The starting design is a 63-residue minibinder whose three helices lie against a response regulator from Alphaproteobacteria, possibly a single domain of that protein.

Target sequence: MTGPLFQKHILTVEDEPLVAMLLEDMLEQEGAIVVGPSMRLDQAMELAQTRKIDAAILDVNLGGQNSFALAELLKERGVPHLFVTGYGESVRSEAQTDAPILAKPFRVTEVRDVLVRLLSETAGR

Starting design: RRDRRERRFRELFERASDEEIQRMFAQLLRLLAANAGEPSSAAQRRLREFLRFFFEYVIRERR

The predicted pose of the binder on its target:
């Protein structure tokens, strides 16, 4: 039995441990391969450059750093991604993002549905 | 499977400061609230499982 996330490599970058565990559980339940989860931008940048990644879930704020450089790297490699953000300044839209943005706290099914949409757009090519 | 999730949860709390544990509990409550309107969802089941692990570990082990 396969779903749209089956065997897809999903990079997860999230500095809140329970959110990371919840996302990992959802991805594993869907048959995806979790890359990470990473709580650090430098580690995530390395993973994005060295691992196969089909899509990514990016926390906007990683312990006082933003994830915009990582998003640019993924965009350059043709890897679709979505952002998750806490309330406050999710000002990413001004800079360069066509990527979906979900506010915390999110519903797990929202993340799943966005990932499925992103992957279907890529697979159509 | 359940044992693996419980171990990962336990490891997280073993390394956490009291402040980190408070933040994780607040985070859990916010996630439960965000997912409460979906009956019988897998996410709700996972979050309730995390809550059970939280009480079993934090209340009994750390007081």

One target helix offers a nonpolar face made of Pro17, Leu18, Val19, Met21 and Leu22, which the binder covers with Phe9, Leu12, Met24, Gln27, Leu31, Leu47 and Phe50. Along its acidic edge, binder Arg8 and Arg46 form salt bridges with target Glu24 and Asp25, respectively. At a neighboring target loop, binder Arg30 and Ala34 rest against Pro105, binder Asn35 hydrogen-bonds to the backbone of target Phe106 and Val108, and binder Glu38 pairs with target Arg107.

All structures and effects here come from comparing computed models of the complex, and none is measured. Each design is made from the baseline, the best design so far, and judged against it.

## Design 1: positions 35, 43 and 47

The combination p.Asn35Lys/p.Ala43Leu/p.Leu47Phe is predicted to destabilize the complex greatly and is dropped. The binder cannot be placed reliably, so its new contacts are unknown. Lysine may fail to reproduce the backbone hydrogen bonds of Asn35, and the larger residues at 43 and 47 may crowd target Val108 and Leu22, but no single edit can be blamed.

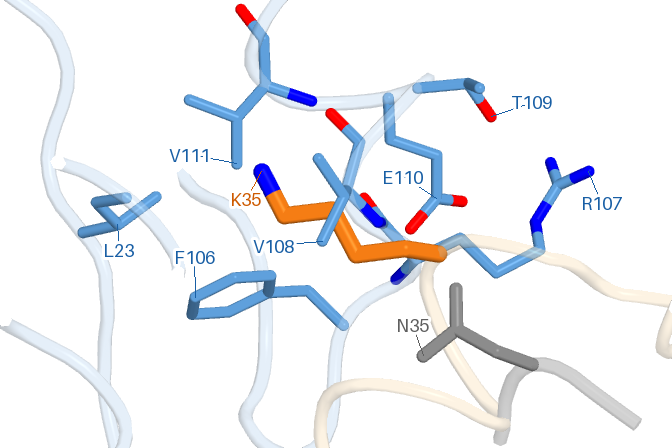
The p.Asn35Lys edit, overlaid on the earlier pose, with the old side chain gray, the new one orange and target residues including Phe106, Arg107 and Val108 blue. Dashes in these pictures mark polar contacts in a single prediction; some don't hold up in repeat predictions, and the text doesn't count them.

## Design 2: positions 38 and 59

With p.Glu38Asp/p.Ile59Arg, predicted stability is about the same, and the baseline stands. The shorter aspartate gives up the salt bridge to target Arg107, while position 59 has no lasting target contact in either form. That salt bridge appears dispensable.

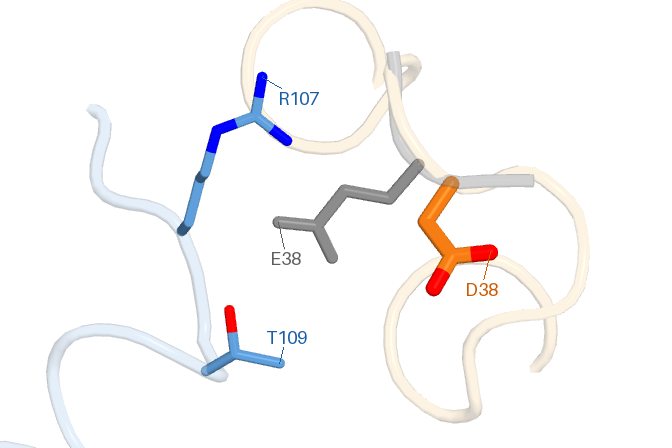
The p.Glu38Asp edit beside target Arg107 and Thr109.

## Design 3: position 31

The edit p.Leu31Tyr is predicted to stabilize the complex and enters the baseline. Leucine at this site in the second helix touches only target Leu22, whereas tyrosine also reaches Val19, Pro105 and Phe106. The broad ring probably fills the space between the target's helix and loop. Nearby contacts shift too: binder Leu28 meets target Leu18, and binder Glu38 loses its salt bridge.

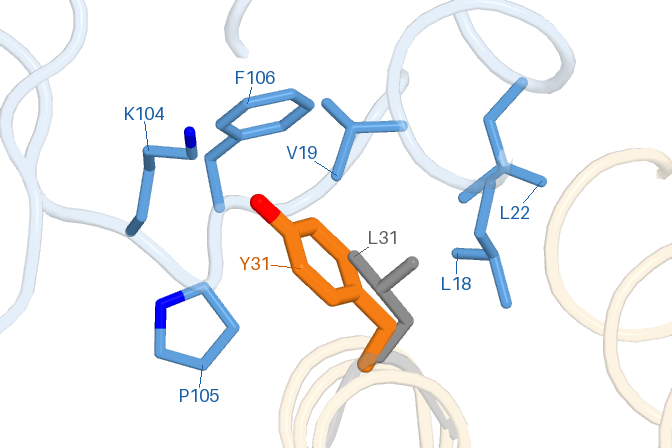
The p.Leu31Tyr edit among target Val19, Leu22, Pro105 and Phe106.

## Design 4: position 47

The same substitution in the third helix, p.Leu47Tyr, is predicted to destabilize the complex and is not kept. Leucine lies against target Leu22, but tyrosine finds no steady partner, and binder Asn35 loses its backbone hydrogen bonds. The ring may fit this space poorly enough to shift the binder at the target loop.

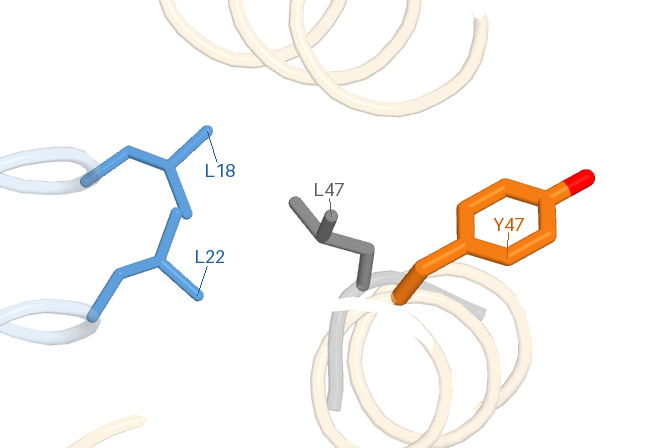
The p.Leu47Tyr edit near target Leu18 and Leu22.

## Design 5: positions 28, 35 and 37

Predicted stability hardly moves with p.Leu28Ile/p.Asn35Glu/p.Gly37Asp, so the baseline stays. Ile28 preserves the contact with target Leu18, and Asp37 only grazes target Arg107. Glu35 retains the backbone hydrogen bond to target Val108 but loses the one to Phe106. Either that loss costs little here or the other edits offset it.

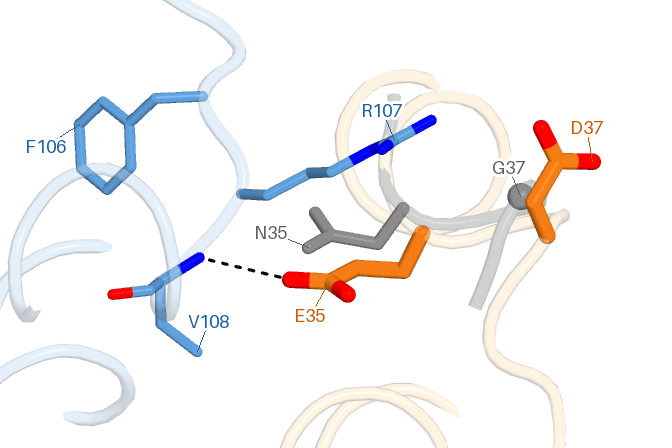
The p.Asn35Glu/p.Gly37Asp edits beside target Phe106, Arg107 and Val108.

## Design 6: positions 5, 34 and 50

Together, p.Arg5Tyr/p.Ala34Asp/p.Phe50Ile are predicted to destabilize the complex severely and are discarded. No dependable binding arrangement emerges. In the baseline, Arg5 pairs with target Glu24, Asp25 and Glu28, Ala34 meets target Pro105, and Phe50 covers target Leu18 and Met21. Lost charge pairing, a carboxylate against proline and reduced nonpolar coverage are all possible causes.

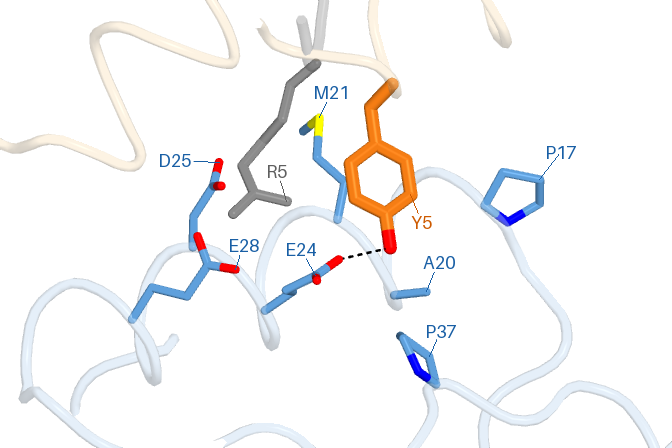
The p.Arg5Tyr edit near target Glu24, Asp25 and Glu28.

## Design 7: position 46

The edit p.Arg46Ile leaves predicted stability essentially unchanged and is not adopted. Isoleucine gives up the salt bridge to target Asp25, keeps touching Leu22 and adds Met21. The added nonpolar contact may balance the lost charge pair.

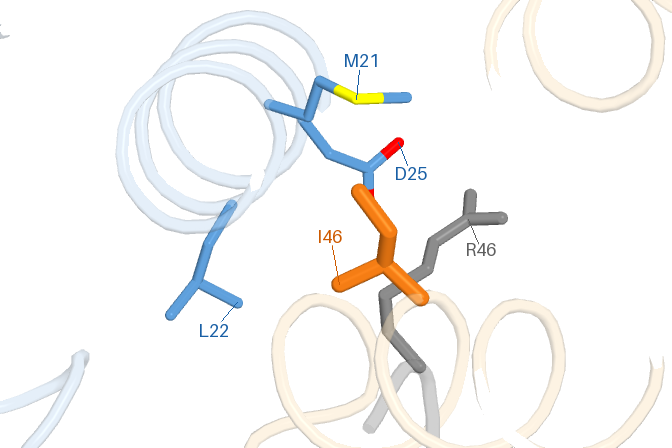
The p.Arg46Ile edit with target Met21, Leu22 and Asp25.

## Design 8: position 9

The complex is predicted to be about as stable with p.Phe9Ala, and the baseline is retained. Phenylalanine in the first helix covers target Leu18 and Met21, while alanine merely brushes Met21. The contacts do not explain why removing the ring costs so little.

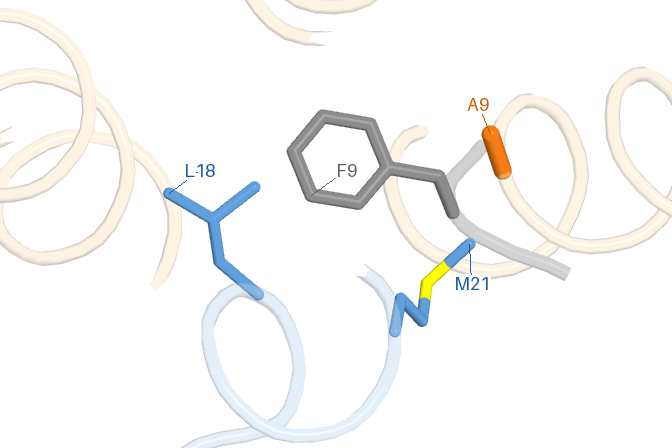
The p.Phe9Ala edit beside target Leu18 and Met21.

## Design 9: positions 5 and 31

The pair p.Arg5Glu/p.Tyr31Gln is predicted to destabilize the complex strongly and is dropped. The binder has no reliable placement. Glu5 would bring negative charge toward the target's acidic edge, and Gln31 removes the ring spanning target Leu22 and Pro105. Either could account for the result.

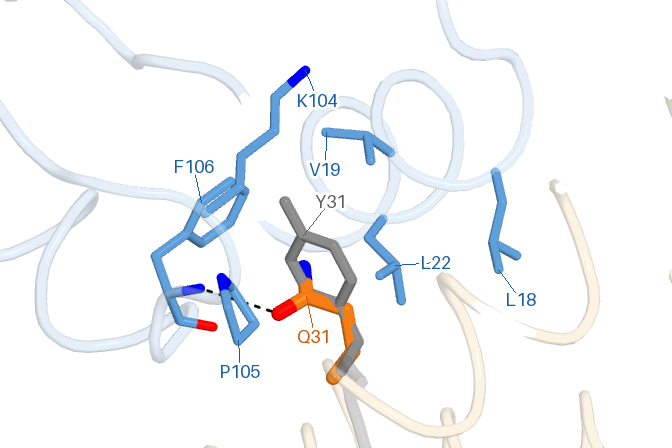
The p.Tyr31Gln edit among target Val19, Leu22, Pro105 and Phe106.

## Design 10: positions 8 and 47

Introducing p.Arg8Ala/p.Leu47Val is predicted to destabilize the complex, so neither edit is kept. Ala8 cannot form arginine's salt bridge with target Glu24. Val47 still touches target Leu22, though the smaller side chain may fill the space less well. Binder Glu38 regains its pairing with target Arg107, which evidently does not compensate.

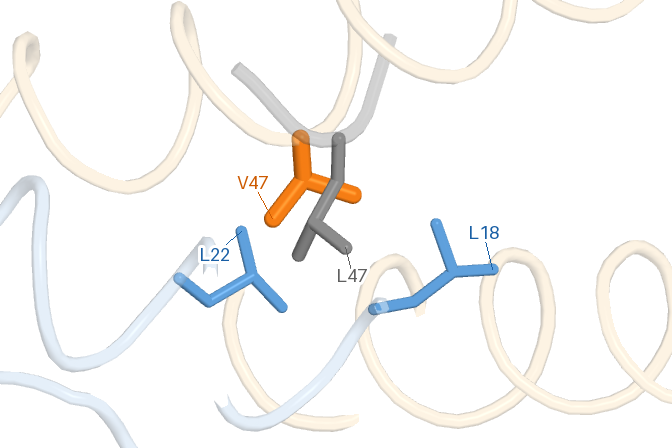
The p.Leu47Val edit near target Leu18 and Leu22.

## Design 11: position 12

No clear change in stability is predicted for p.Leu12Tyr, and leucine stays. Both side chains rest against target Pro17. The larger ring finds no additional partner, suggesting that extra bulk offers little here.

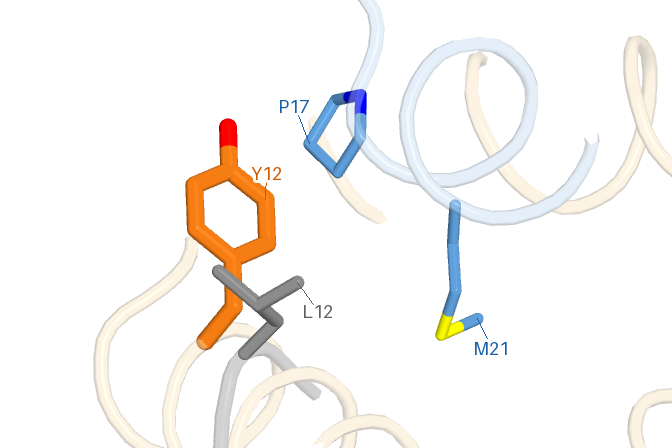
The p.Leu12Tyr edit beside target Pro17 and Met21.

## Design 12: positions 25, 46 and 50

The combination p.Phe25Tyr/p.Arg46Ile/p.Phe50Tyr is predicted to stabilize the complex and becomes the baseline. Tyr50 keeps phenylalanine's contacts with target Leu18 and Met21, adds Leu22, and hydrogen-bonds to target Asp25 and the backbone of Met21 and Leu22. Ile46 touches target Asp25 without a salt bridge, while binder Arg8 now pairs with target Asp25 and Glu28. Position 25 of the binder stays off the interface. The new hydroxyl at 50 is a plausible contributor, though this design does not isolate it.

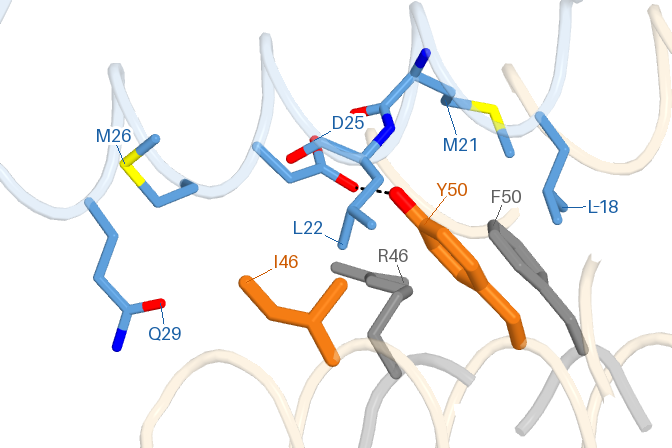
The p.Phe50Tyr/p.Arg46Ile edits with target Leu18, Met21, Leu22 and Asp25.

## Design 13: positions 38 and 50

The edits p.Glu38Asp/p.Tyr50Arg are predicted to destabilize the complex greatly and are discarded. Arg50 only skims target Met21 and Asp25, losing tyrosine's packing and hydrogen bonds. Asp38 loses glutamate's hydrogen bond to target Thr109. Because aspartate is tolerated in design 2, position 50 is the likelier cause, despite arginine's favorable charge.

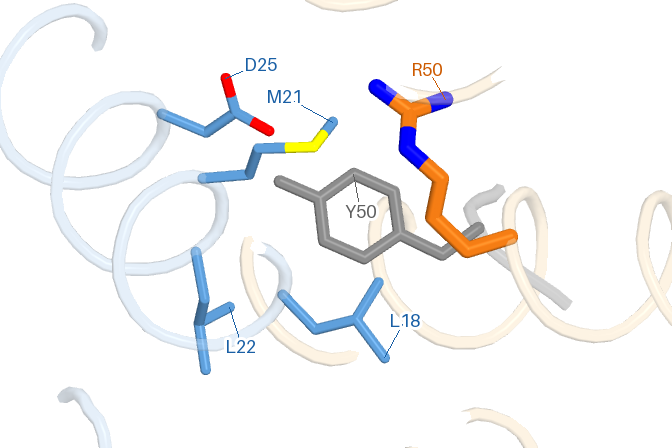
The p.Tyr50Arg edit near target Leu18, Met21, Leu22 and Asp25.

## Design 14: positions 28, 45 and 50

Making p.Leu28Ile/p.Arg45Phe/p.Tyr50Phe is predicted to destabilize the complex, and the baseline holds. Ile28 still meets target Leu18, and Phe45 loses only a glancing contact with target Gln29. Phe50 covers target Leu18 and Met21 but loses Leu22 and the hydrogen bonds. This supports a role for the hydroxyl, although the accompanying edits may contribute.

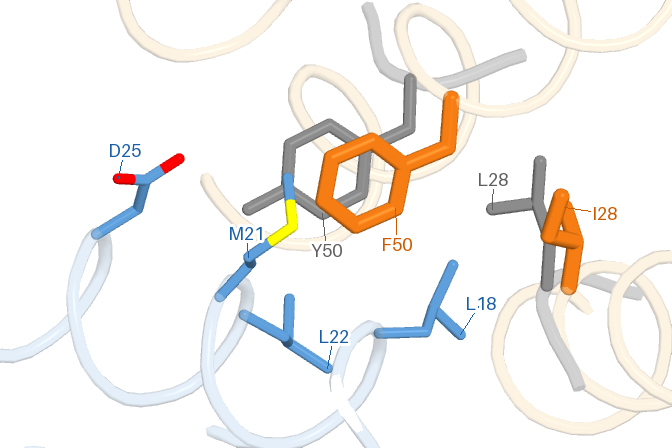
The p.Tyr50Phe/p.Leu28Ile edits with target Leu18, Met21, Leu22 and Asp25.

## Design 15: positions 5, 31 and 43

The set p.Arg5Lys/p.Tyr31Leu/p.Ala43Leu is predicted to destabilize the complex sharply and is dropped. Leu31 reaches only target Leu22, leaving Val19, Pro105 and Phe106. Lys5 touches target Asp25 without arginine's salt bridge, and Leu43 stays on target Val108. Given design 3, the missing ring probably explains part of the loss.

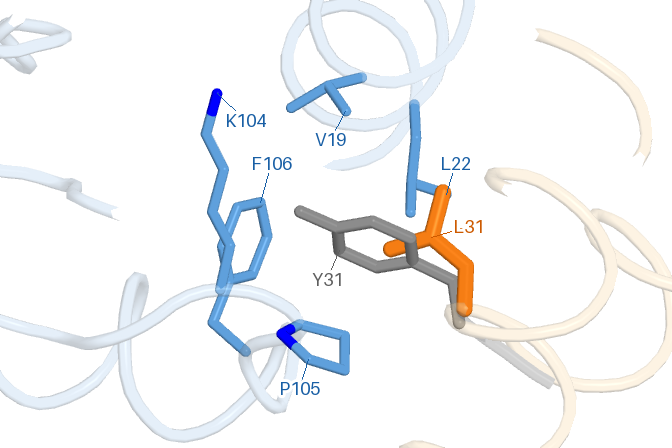
The p.Tyr31Leu edit among target Val19, Leu22, Pro105 and Phe106.

## Design 16: positions 32 and 51

The pair p.Leu32Ile/p.Leu51His is predicted to stabilize the complex and is carried forward. Neither position, in the second and third helices respectively, makes steady target contact before or after, so direct contacts do not explain the gain. Binder Phe9 and Gln27 both pick up contact with target Leu18, which may reflect a small adjustment in how the helices sit.

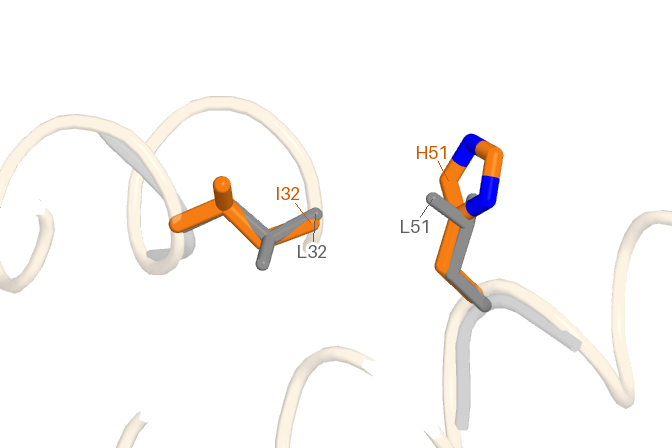
The p.Leu32Ile/p.Leu51His edits, with no target residue near enough to be drawn.

## Design 17: position 35

On its own, p.Asn35Glu is predicted to destabilize the complex, so asparagine stays. Glutamate still touches target Arg107 and bonds to the backbone of Val108, but loses the bond to Phe106. An amide can both donate and accept hydrogen bonds, whereas a carboxylate only accepts, which probably matters here. In design 5, the other edits or the different baseline may mask this cost.

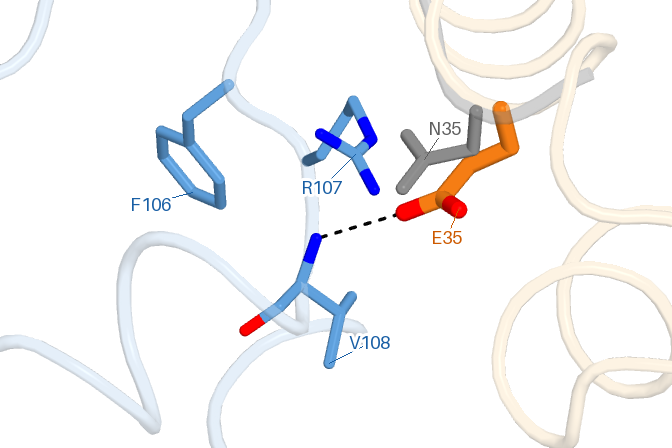
The p.Asn35Glu edit beside target Phe106, Arg107 and Val108.

## Design 18: positions 9, 35 and 60

Combined, p.Phe9Ala/p.Asn35Glu/p.Arg60Phe are predicted to destabilize the complex greatly and are not kept. Ala9 leaves target Leu18 and scarcely reaches Met21, Glu35 again loses the bond to target Phe106, and position 60 remains off the interface. Binder Tyr50 also loses its backbone hydrogen bonds and its packing against target Leu22. Losses tolerated in other settings may add up when both target patches are disturbed.

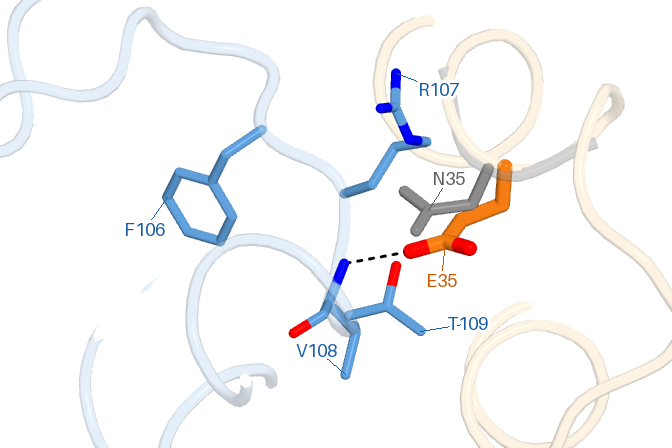
The p.Asn35Glu edit with target Phe106, Arg107, Val108 and Thr109.

## What the target asks of a binder

Design 16 is the best overall, and its complex is predicted to be far more stable than the starting one. It carries p.Phe25Tyr/p.Leu31Tyr/p.Leu32Ile/p.Arg46Ile/p.Phe50Tyr/p.Leu51His.

Final sequence: RRDRRERRFRELFERASDEEIQRMYAQLLRYIAANAGEPSSAAQRILREYHRFFFEYVIRERR

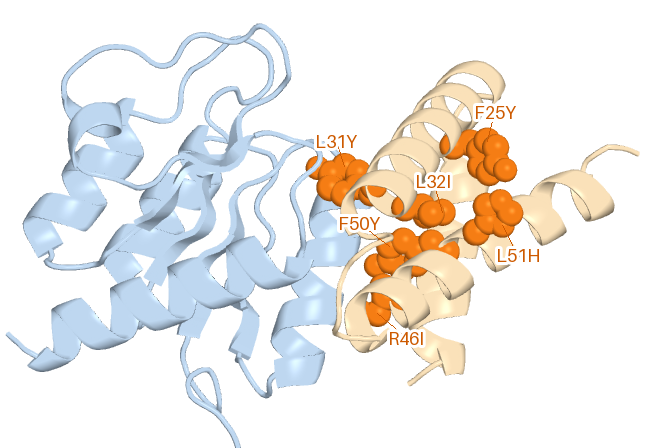
The final complex, with the target pale blue, the binder pale orange and side chains that differ from the start as orange spheres.

The predictions favor an interface built around tyrosines at binder positions 31 and 50. The first spans target Val19, Leu22, Pro105 and Phe106. The second covers target Leu18, Met21 and Leu22 while hydrogen-bonding to Asp25 and the helix backbone. In support, they favor asparagine at 35 for the backbone of target Phe106 and Val108, leucine at 47 against target Leu22, and probably arginines at 5 and 8 facing the acidic edge. Binder Ile32 and His51 are favored as a pair, apparently indirectly.

Binder positions 12, 38 and 46 look more forgiving, while trimming Phe9 is neutral only in the one setting where it is tried alone. The predictions argue against replacing either central tyrosine, placing an aromatic ring at 47 or putting a charge at 35. Larger residues at binder Ala34 and Ala43 appear only in strongly disfavored combinations, so keeping both small is the cautious choice.